# Edits to a nanobody designed against an Escherichia coli pilin chaperone

The target is a putative periplasmic pilin chaperone from Escherichia coli.

Target sequence: MLHHHYWYLKQDKNTKIRINRVGGQLPIDRESLFILNIAALPAQEQNSQLKNENQLQVAVRNRMKIFYRPETLSGNPLDAYQQLRWSRNNEAVTVFNPTPWYVTLYNLSIDGKSINGGMVAPFSHRQQDWCQRQGYCEINWQTLDLYNNALPVWSVKLNVLQNNAMGAVAIHG

Starting nanobody, numbered sequentially rather than by an antibody scheme: QVQLQESGGGLVQPGGSLRLSCAASGSISSLDSVGWYRQPPGKQREWVATIFRTGITFYADSVKGRFAISRDNAKNTVYLQMNDLKPEDTAVYYCNAGWGTITSWGQGTQVTVSS

Structure prediction before any mutation:
Amino acid sequence: MLHHHYWYLKQDKNTKIRINRVGGQLPIDRESLFILNIAALPAQEQNSQLKNENQLQVAVRNRMKIFYRPETLSGNPLDAYQQLRWSRNNEAVTVFNPTPWYVTLYNLSIDGKSINGGMVAPFSHRQQDWCQRQGYCEINWQTLDLYNNALPVWSVKLNVLQNNAMGAVAIHG
Amino acid sequence: QVQLQESGGGLVQPGGSLRLSCAASGSISSLDSVGWYRQPPGKQREWVATIFRTGITFYADSVKGRFAISRDNAKNTVYLQMNDLKPEDTAVYYCNAGWGTITSWGQGTQVTVSS
Repeated sequence: MLHHHYWYLKQDKNTKIRINRVGGQLPIDRESLFILNIAALPAQEQNSQLKNENQLQVAVRNRMKIFYRPETLSGNPLDAYQQLRWSRNNEAVTVFNPTPWYVTLYNLSIDGKSINGGMVAPFSHRQQDWCQRQGYCEINWQTLDLYNNALPVWSVKLNVLQNNAMGAVAIHG
Repeated sequence: QVQLQESGGGLVQPGGSLRLSCAASGSISSLDSVGWYRQPPGKQREWVATIFRTGITFYADSVKGRFAISRDNAKNTVYLQMNDLKPEDTAVYYCNAGWGTITSWGQGTQVTVSS
């Protein structure tokens, strides 16, 4: 159930938000992802003399990812981005995440061109027409740790028809 | 809901072969993927192989070239052909199927590779 809560935020003040899991069964074999949306709405202006000024009204939205990680999971989630598997059929690239953790494809690039990588869910795949050239296609990616530090670059080269490729750490990344 | 039953495990000599079956109570053609996982003694469950609805397959490095995953939609069954078995392949093998956040696991079948 979606709940909307409003806080009046004053300068130099902090507000705590408590998040409780209320009911429902979540899988114990994988992470679950939730999105918390927090919108900062500007206060309504009381001074009508400002009508002659251009005024931008912007609702600032903060989207925070919340991961539920069952205690039954073991291993290091930061190693999961190394375990991705890749296949290519012409332009189409399939990336498979065989791990129980979400993997963020940070700084994803295709033949040196940066693109928005998104995430690959646990035990799931994505297919995108990422490789537009006839020769091999080079894919580079990183992931982020809990402090938003980028981990080492990993790379894979995919021939036009390539199955089950695994990346390797990039030497000069 | 899809319910899964593994079969085909047993005791085999090193270098031998086994074929595991994962029989489904519902149509497997509607699932995004069906995969095999294994839990060796005293270790965490690890991924082995996956076949997607499109027929695309993926394998863990430790089994690549020795194991083959396949599906027979008419029989609602996914197979894992295991060749050139080694003692480190000893584990309980589980199949897993689902879509989105809903998944089913089978109860597992024991594979033991020993002389």

All structures and binding outcomes described here are computed predictions, and none comes from an experiment.

## Round 1: Thr101Ser

All told, the Thr101Ser variant is predicted to bind about as well as the starting design, which remains the current lead. In the binder's CDR3 loop, threonine and serine both only graze target Pro27, so the lost methyl group probably contributes little.

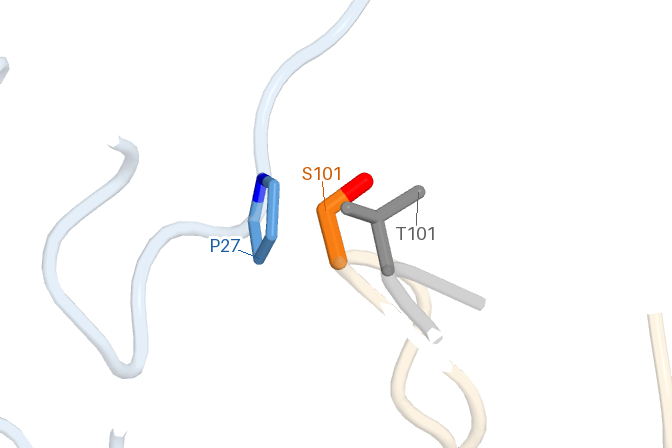
Thr101Ser beside target Pro27, with the old side chain in gray, the new one in orange and target residues in blue. Only one of the repeated predictions is pictured each time, with dashes for its possible hydrogen bonds; only those that persist from model to model count as bonds in the text.

## Round 2: Asn96Glu

By the predictions, Asn96Glu is a loss for binding, and it is dropped. Binder Asn96, in CDR3, only brushes target Arg30. A glutamate might in principle pair with that arginine, but the variant has no reliable modelled placement on the target, and the contacts do not explain why.

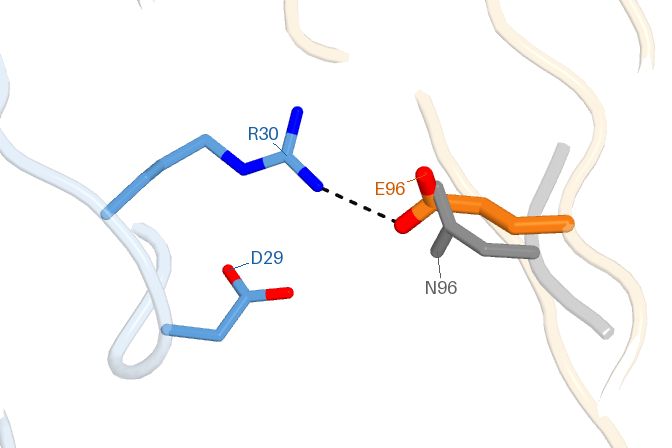
Asn96Glu with target Asp29 and Arg30.

## Round 3: Phe52Trp

Put simply, Phe52Trp is expected to make the binder stick far less tightly, so the current lead stands. Binder Phe52, in CDR2, rests against Phe96 and His125 on the target's strands. With tryptophan, the arrangement of the complex becomes uncertain, which suggests that the larger double ring does not fit here.

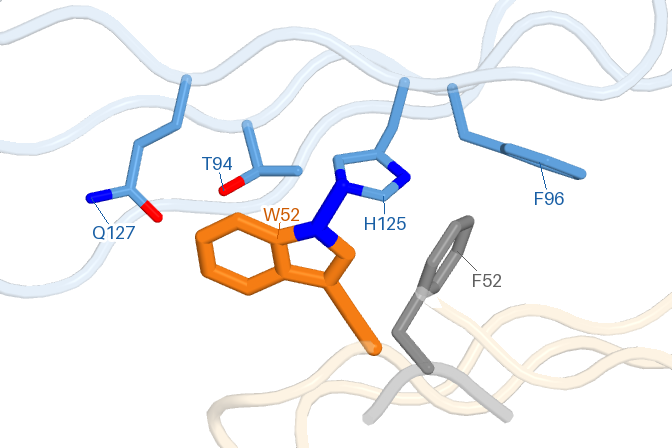
Phe52Trp with target Thr94, Phe96, His125 and Gln127.

## Round 4: Thr103Arg

The sequence containing Thr103Arg has essentially unchanged predicted affinity and is not kept. Binder Thr103, in CDR3, lies against target Arg30. Arginine retains that contact and also reaches target Phe123, but it brings a positive charge close to that of Arg30. The added packing and the repulsion may cancel.

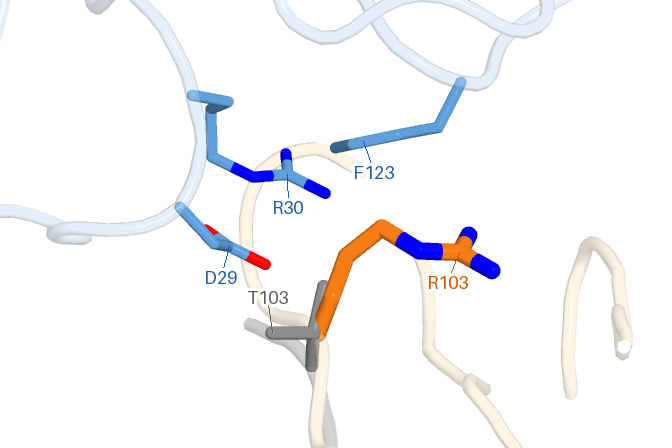
Thr103Arg with target Asp29, Arg30 and Phe123.

## Round 5: Phe58Tyr

Overall, the Phe58Tyr variant is predicted to bind much more weakly and is discarded. Binder Phe58, in CDR2, nestles among target Arg85, Trp86, Ser87, Thr94, Phe96 and Asn164. Tyrosine adds only a hydroxyl group, yet no dependable binding geometry emerges. The site may lack either room for that group or a hydrogen-bonding partner for it.

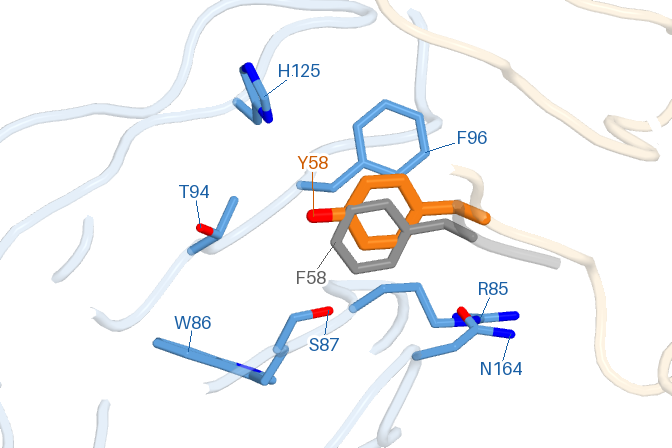
Phe58Tyr with target Arg85, Trp86, Ser87, Thr94, Phe96, His125 and Asn164.

## Round 6: Thr50Leu

In the models, Thr50Leu counts as a loss for binding and is not adopted. Binder Thr50, in CDR2, sits against target Phe96. Leucine would ordinarily suit an aromatic neighbor, but here it leaves the binder's position unresolved, perhaps because the space accommodates only a short side chain.

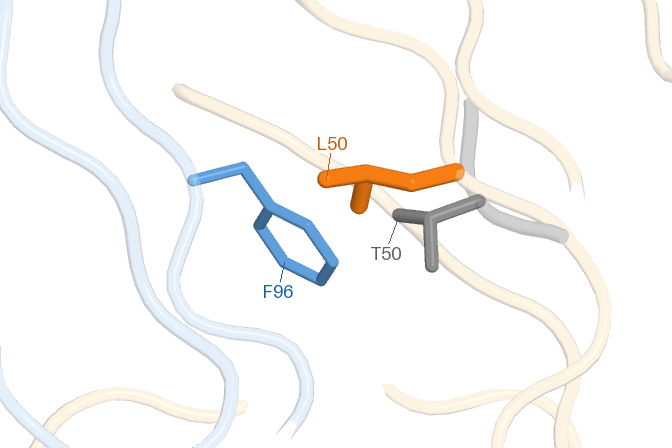
Thr50Leu beside target Phe96.

## Round 7: Tyr59His

In short, Tyr59His is expected to leave the binder sticking much as before, and the current lead is unchanged. This CDR2 residue hydrogen-bonds to target Arg85 and Asn164 through its backbone, and histidine preserves those bonds. Their independence from the side chain probably explains the tolerance.

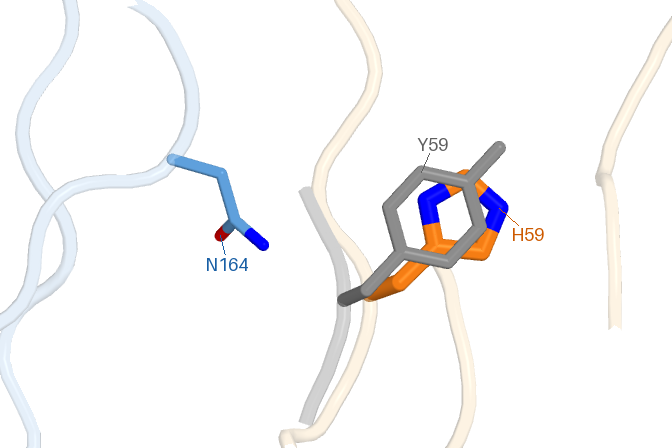
Tyr59His beside target Asn164.

## Round 8: Thr103Tyr

The sequence containing Thr103Tyr is computed to bind about as tightly as the current lead and does not replace it. Threonine touches target Arg30, whereas tyrosine makes no lasting contact with the target. The threonine contact therefore seems to be worth little.

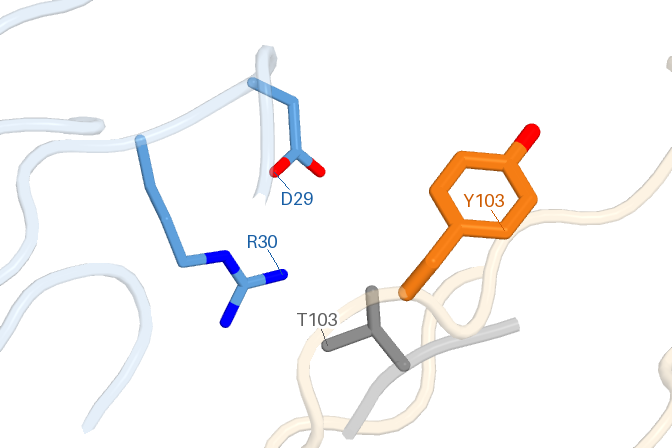
Thr103Tyr with target Asp29 and Arg30.

## Round 9: Phe58His

On balance, the Phe58His variant is predicted to bind far more weakly and is set aside. The phenylalanine's broad contact, which includes target Trp86 and Phe96, gives way to an ill-defined complex. Histidine is smaller than phenylalanine while tyrosine is larger, but both add polarity, which suggests that the site prefers a wholly nonpolar ring.

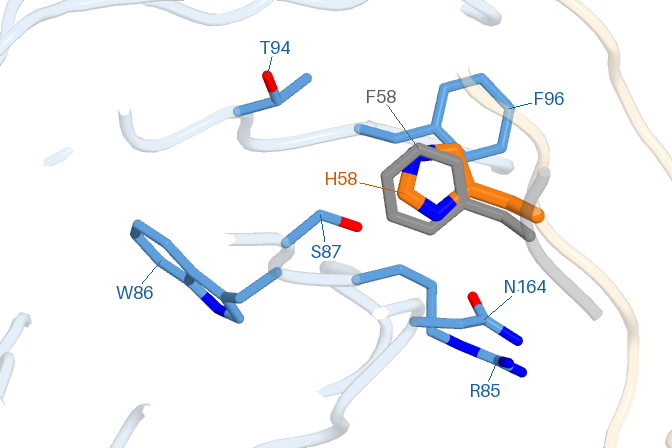
Phe58His with target Arg85, Trp86, Ser87, Thr94, Phe96 and Asn164.

## Round 10: Asn96Asp

As modelled, Asn96Asp is a loss for binding, and asparagine stays. Its faint contact with target Arg30 is again replaced by an uncertain placement of the binder. Aspartate is nearly the same size as asparagine, so the negative charge it shares with glutamate is the likelier problem. Repulsion from target Asp29 is possible, but the contacts do not establish it.

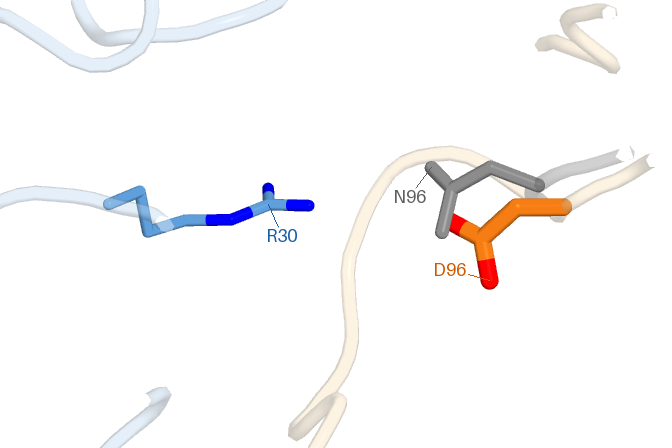
Asn96Asp beside target Arg30.

## Round 11: Thr57Ile and Thr103His

Together, Thr57Ile and Thr103His are expected to make the binder stick more tightly, and this variant becomes the current lead. Binder position 57, in CDR2, has no persistent target contact before or after. His103 keeps the threonine's contact with target Arg30, adds a hydrogen bond to it and reaches target Phe123. Binder Tyr37, in the framework, also gains a hydrogen bond to the backbone of target Pro98.

Histidine can accept a hydrogen bond from arginine while offering a ring to phenylalanine, which makes it a plausible contributor. Neither edit is tested alone, however, so the gain belongs to the pair.

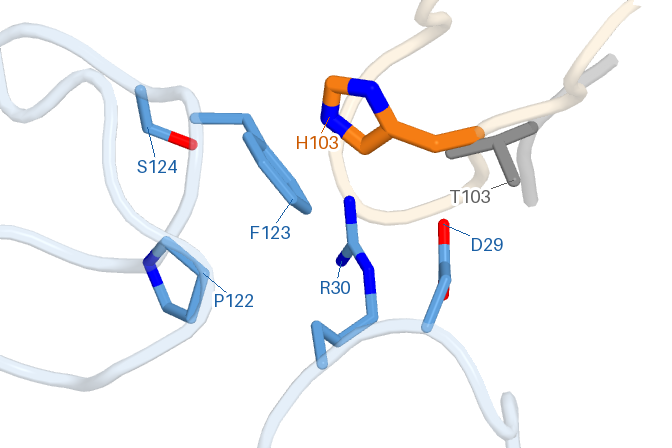
Thr103His with target Asp29, Arg30, Pro122, Phe123 and Ser124.

## Round 12: Phe52Gln and Phe58Tyr

The sequence containing Phe52Gln and Phe58Tyr has much lower predicted affinity than the current lead and is dropped. Both phenylalanines touch target Phe96, and with polar groups at both positions the binder has no well-defined position on the target. Phe58Tyr alone causes a large loss in round 5, so the effect of Gln52 cannot be judged.

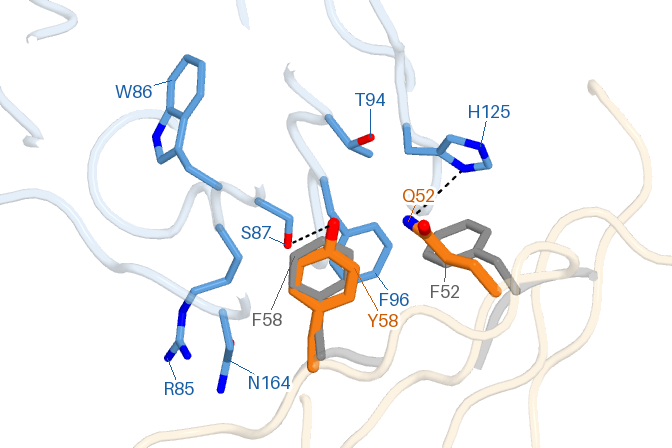
Phe52Gln and Phe58Tyr with target Arg85, Trp86, Ser87, Thr94, Phe96, His125 and Asn164.

## Round 13: Phe58His

All told, the Phe58His variant of the current lead is predicted to bind far more weakly, and phenylalanine is retained. As in round 9, the close fit around target Trp86 and Phe96 yields to an uncertain complex. Ile57 and His103 evidently do not compensate for a polar ring here.

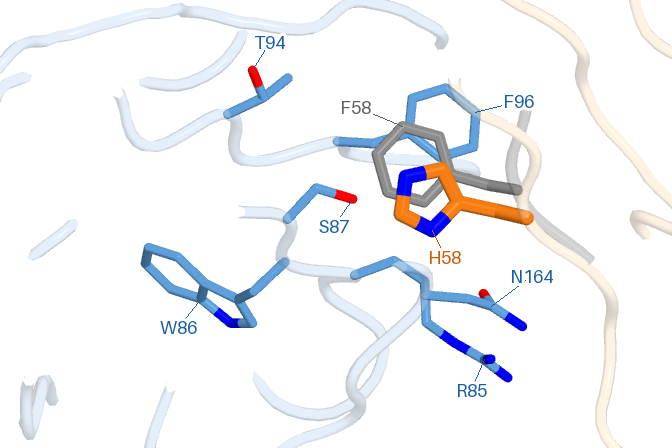
Phe58His with target Arg85, Trp86, Ser87, Thr94, Phe96 and Asn164.

## Round 14: Phe58Gln and Thr101Tyr

By the predictions, combining Phe58Gln and Thr101Tyr is a large loss for binding, and neither is kept. In the current lead, Phe58 is extensively engaged while Thr101 just skims target Arg30. The variant cannot be placed reliably. Replacing the ring with a polar amide fits the earlier losses at position 58, although Tyr101 may also contribute.

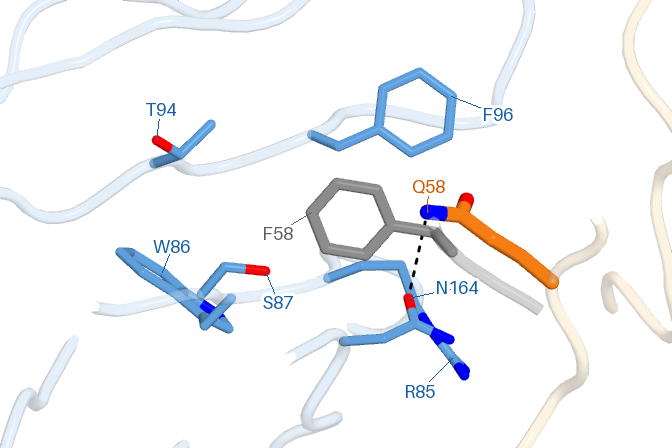
Phe58Gln with target Arg85, Trp86, Ser87, Thr94, Phe96 and Asn164.

## Round 15: Ile56His and His103Ile

Put simply, Ile56His with His103Ile is expected to make the binder stick far less tightly, so the current lead stands. Binder Ile56, in CDR2, lies against target Thr94, whereas histidine only grazes Thr94 and Gln127. Ile103 still touches target Arg30 but lacks the histidine's hydrogen bond and its contact with target Phe123. Both positions lose interactions, and this round alone cannot apportion the effect.

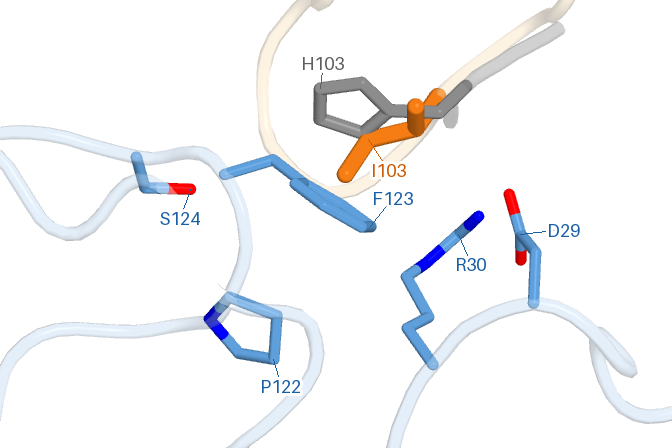
His103Ile with target Asp29, Arg30, Pro122, Phe123 and Ser124.

## Round 16: His103Ile

The sequence containing His103Ile alone is computed to bind more tightly and becomes the current lead. The contacts at position 103 do not explain this: histidine engages target Arg30 and Phe123, while isoleucine has no consistent partner in this model.

Elsewhere, new hydrogen bonds join binder Asp32 to target His125, the backbone of binder Gly100 to target Ser124, and binder Thr101 to target Arg30. Binder Trp105 loses its packing against target Asp29. Isoleucine may therefore act indirectly, by letting CDR3 settle differently. The result also points to Ile56His as the source of the loss in round 15.

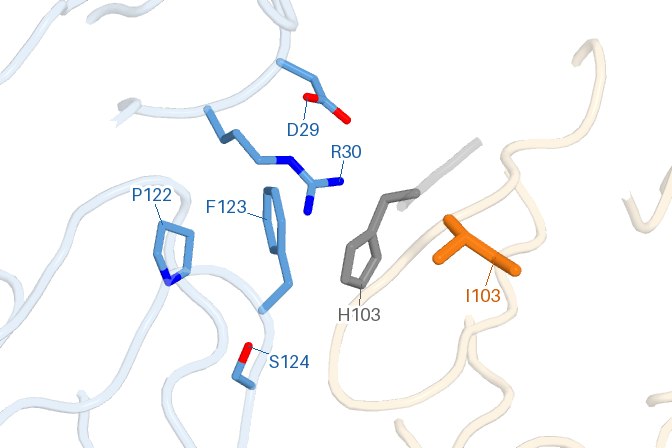
His103Ile with target Asp29, Arg30, Pro122, Phe123 and Ser124.

## Round 17: Phe52Leu

Overall, the Phe52Leu variant is predicted to bind more strongly and becomes the current lead. Leucine keeps the contact with target His125 but gives up the one with target Phe96. The hydrogen bond from binder Asp32 to His125 also disappears, as does the contact between binder Phe58 and target Thr94. These losses do not account for a gain. A smaller nonpolar side chain may relieve crowding, which would agree with the large loss for tryptophan.

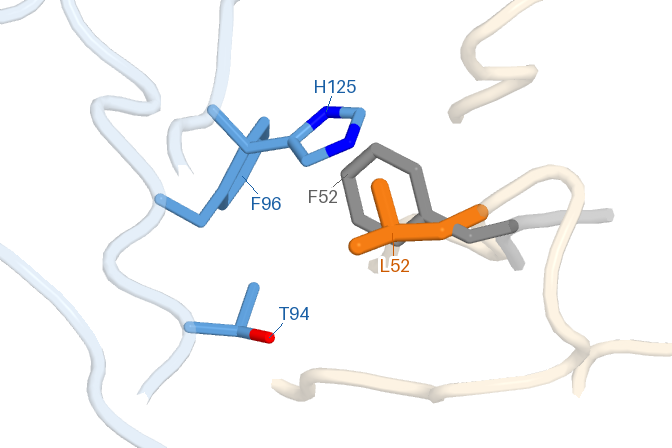
Phe52Leu with target Thr94, Phe96 and His125.

## The final design

The best design is the round 17 variant, which differs from the start by Phe52Leu, Thr57Ile and Thr103Ile. Its predicted binding is far stronger than that of the starting design, and its interface is modelled with confidence. In this complex, Ile103 does rest against target Arg30 and Phe123.

Final sequence: QVQLQESGGGLVQPGGSLRLSCAASGSISSLDSVGWYRQPPGKQREWVATILRTGIIFYADSVKGRFAISRDNAKNTVYLQMNDLKPEDTAVYYCNAGWGTIISWGQGTQVTVSS

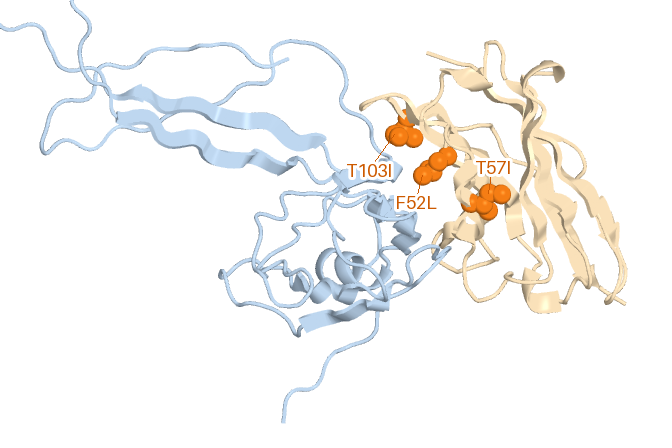
The final complex, with the target in pale blue, the binder in pale orange and side chains that differ from the start as orange spheres.

## What the target wants from a binder

The predictions favor a closely fitted, largely nonpolar surface against the target strands bearing Arg85, Trp86, Phe96 and His125. Binder position 58 is central and calls for phenylalanine among the residues tried. Around it, the models prefer a short threonine at 50, leucine rather than an aromatic ring at 52, and isoleucine at 56 against target Thr94. Position 59 works through its backbone and accepts tyrosine or histidine.

Near target Arg30 and Phe123, the predictions favor isoleucine at binder position 103, although its benefit may be indirect, and neutral asparagine at 96. Position 101 tolerates serine in the starting design. Ile57 is carried along without evidence of a benefit of its own.

The binder's framework supplies further contacts, none tested by an edit. Trp47 lies against target Arg85, Phe96 and Pro98, and Asp61 forms a salt bridge with Arg85. Tyr37 meets target Pro98 and Phe123, while Trp105 engages Asp29 and Phe123.

On these predictions, the changes to avoid are polar groups at binder position 58, added bulk at 50 or 52, histidine at 56 and negative charge at 96.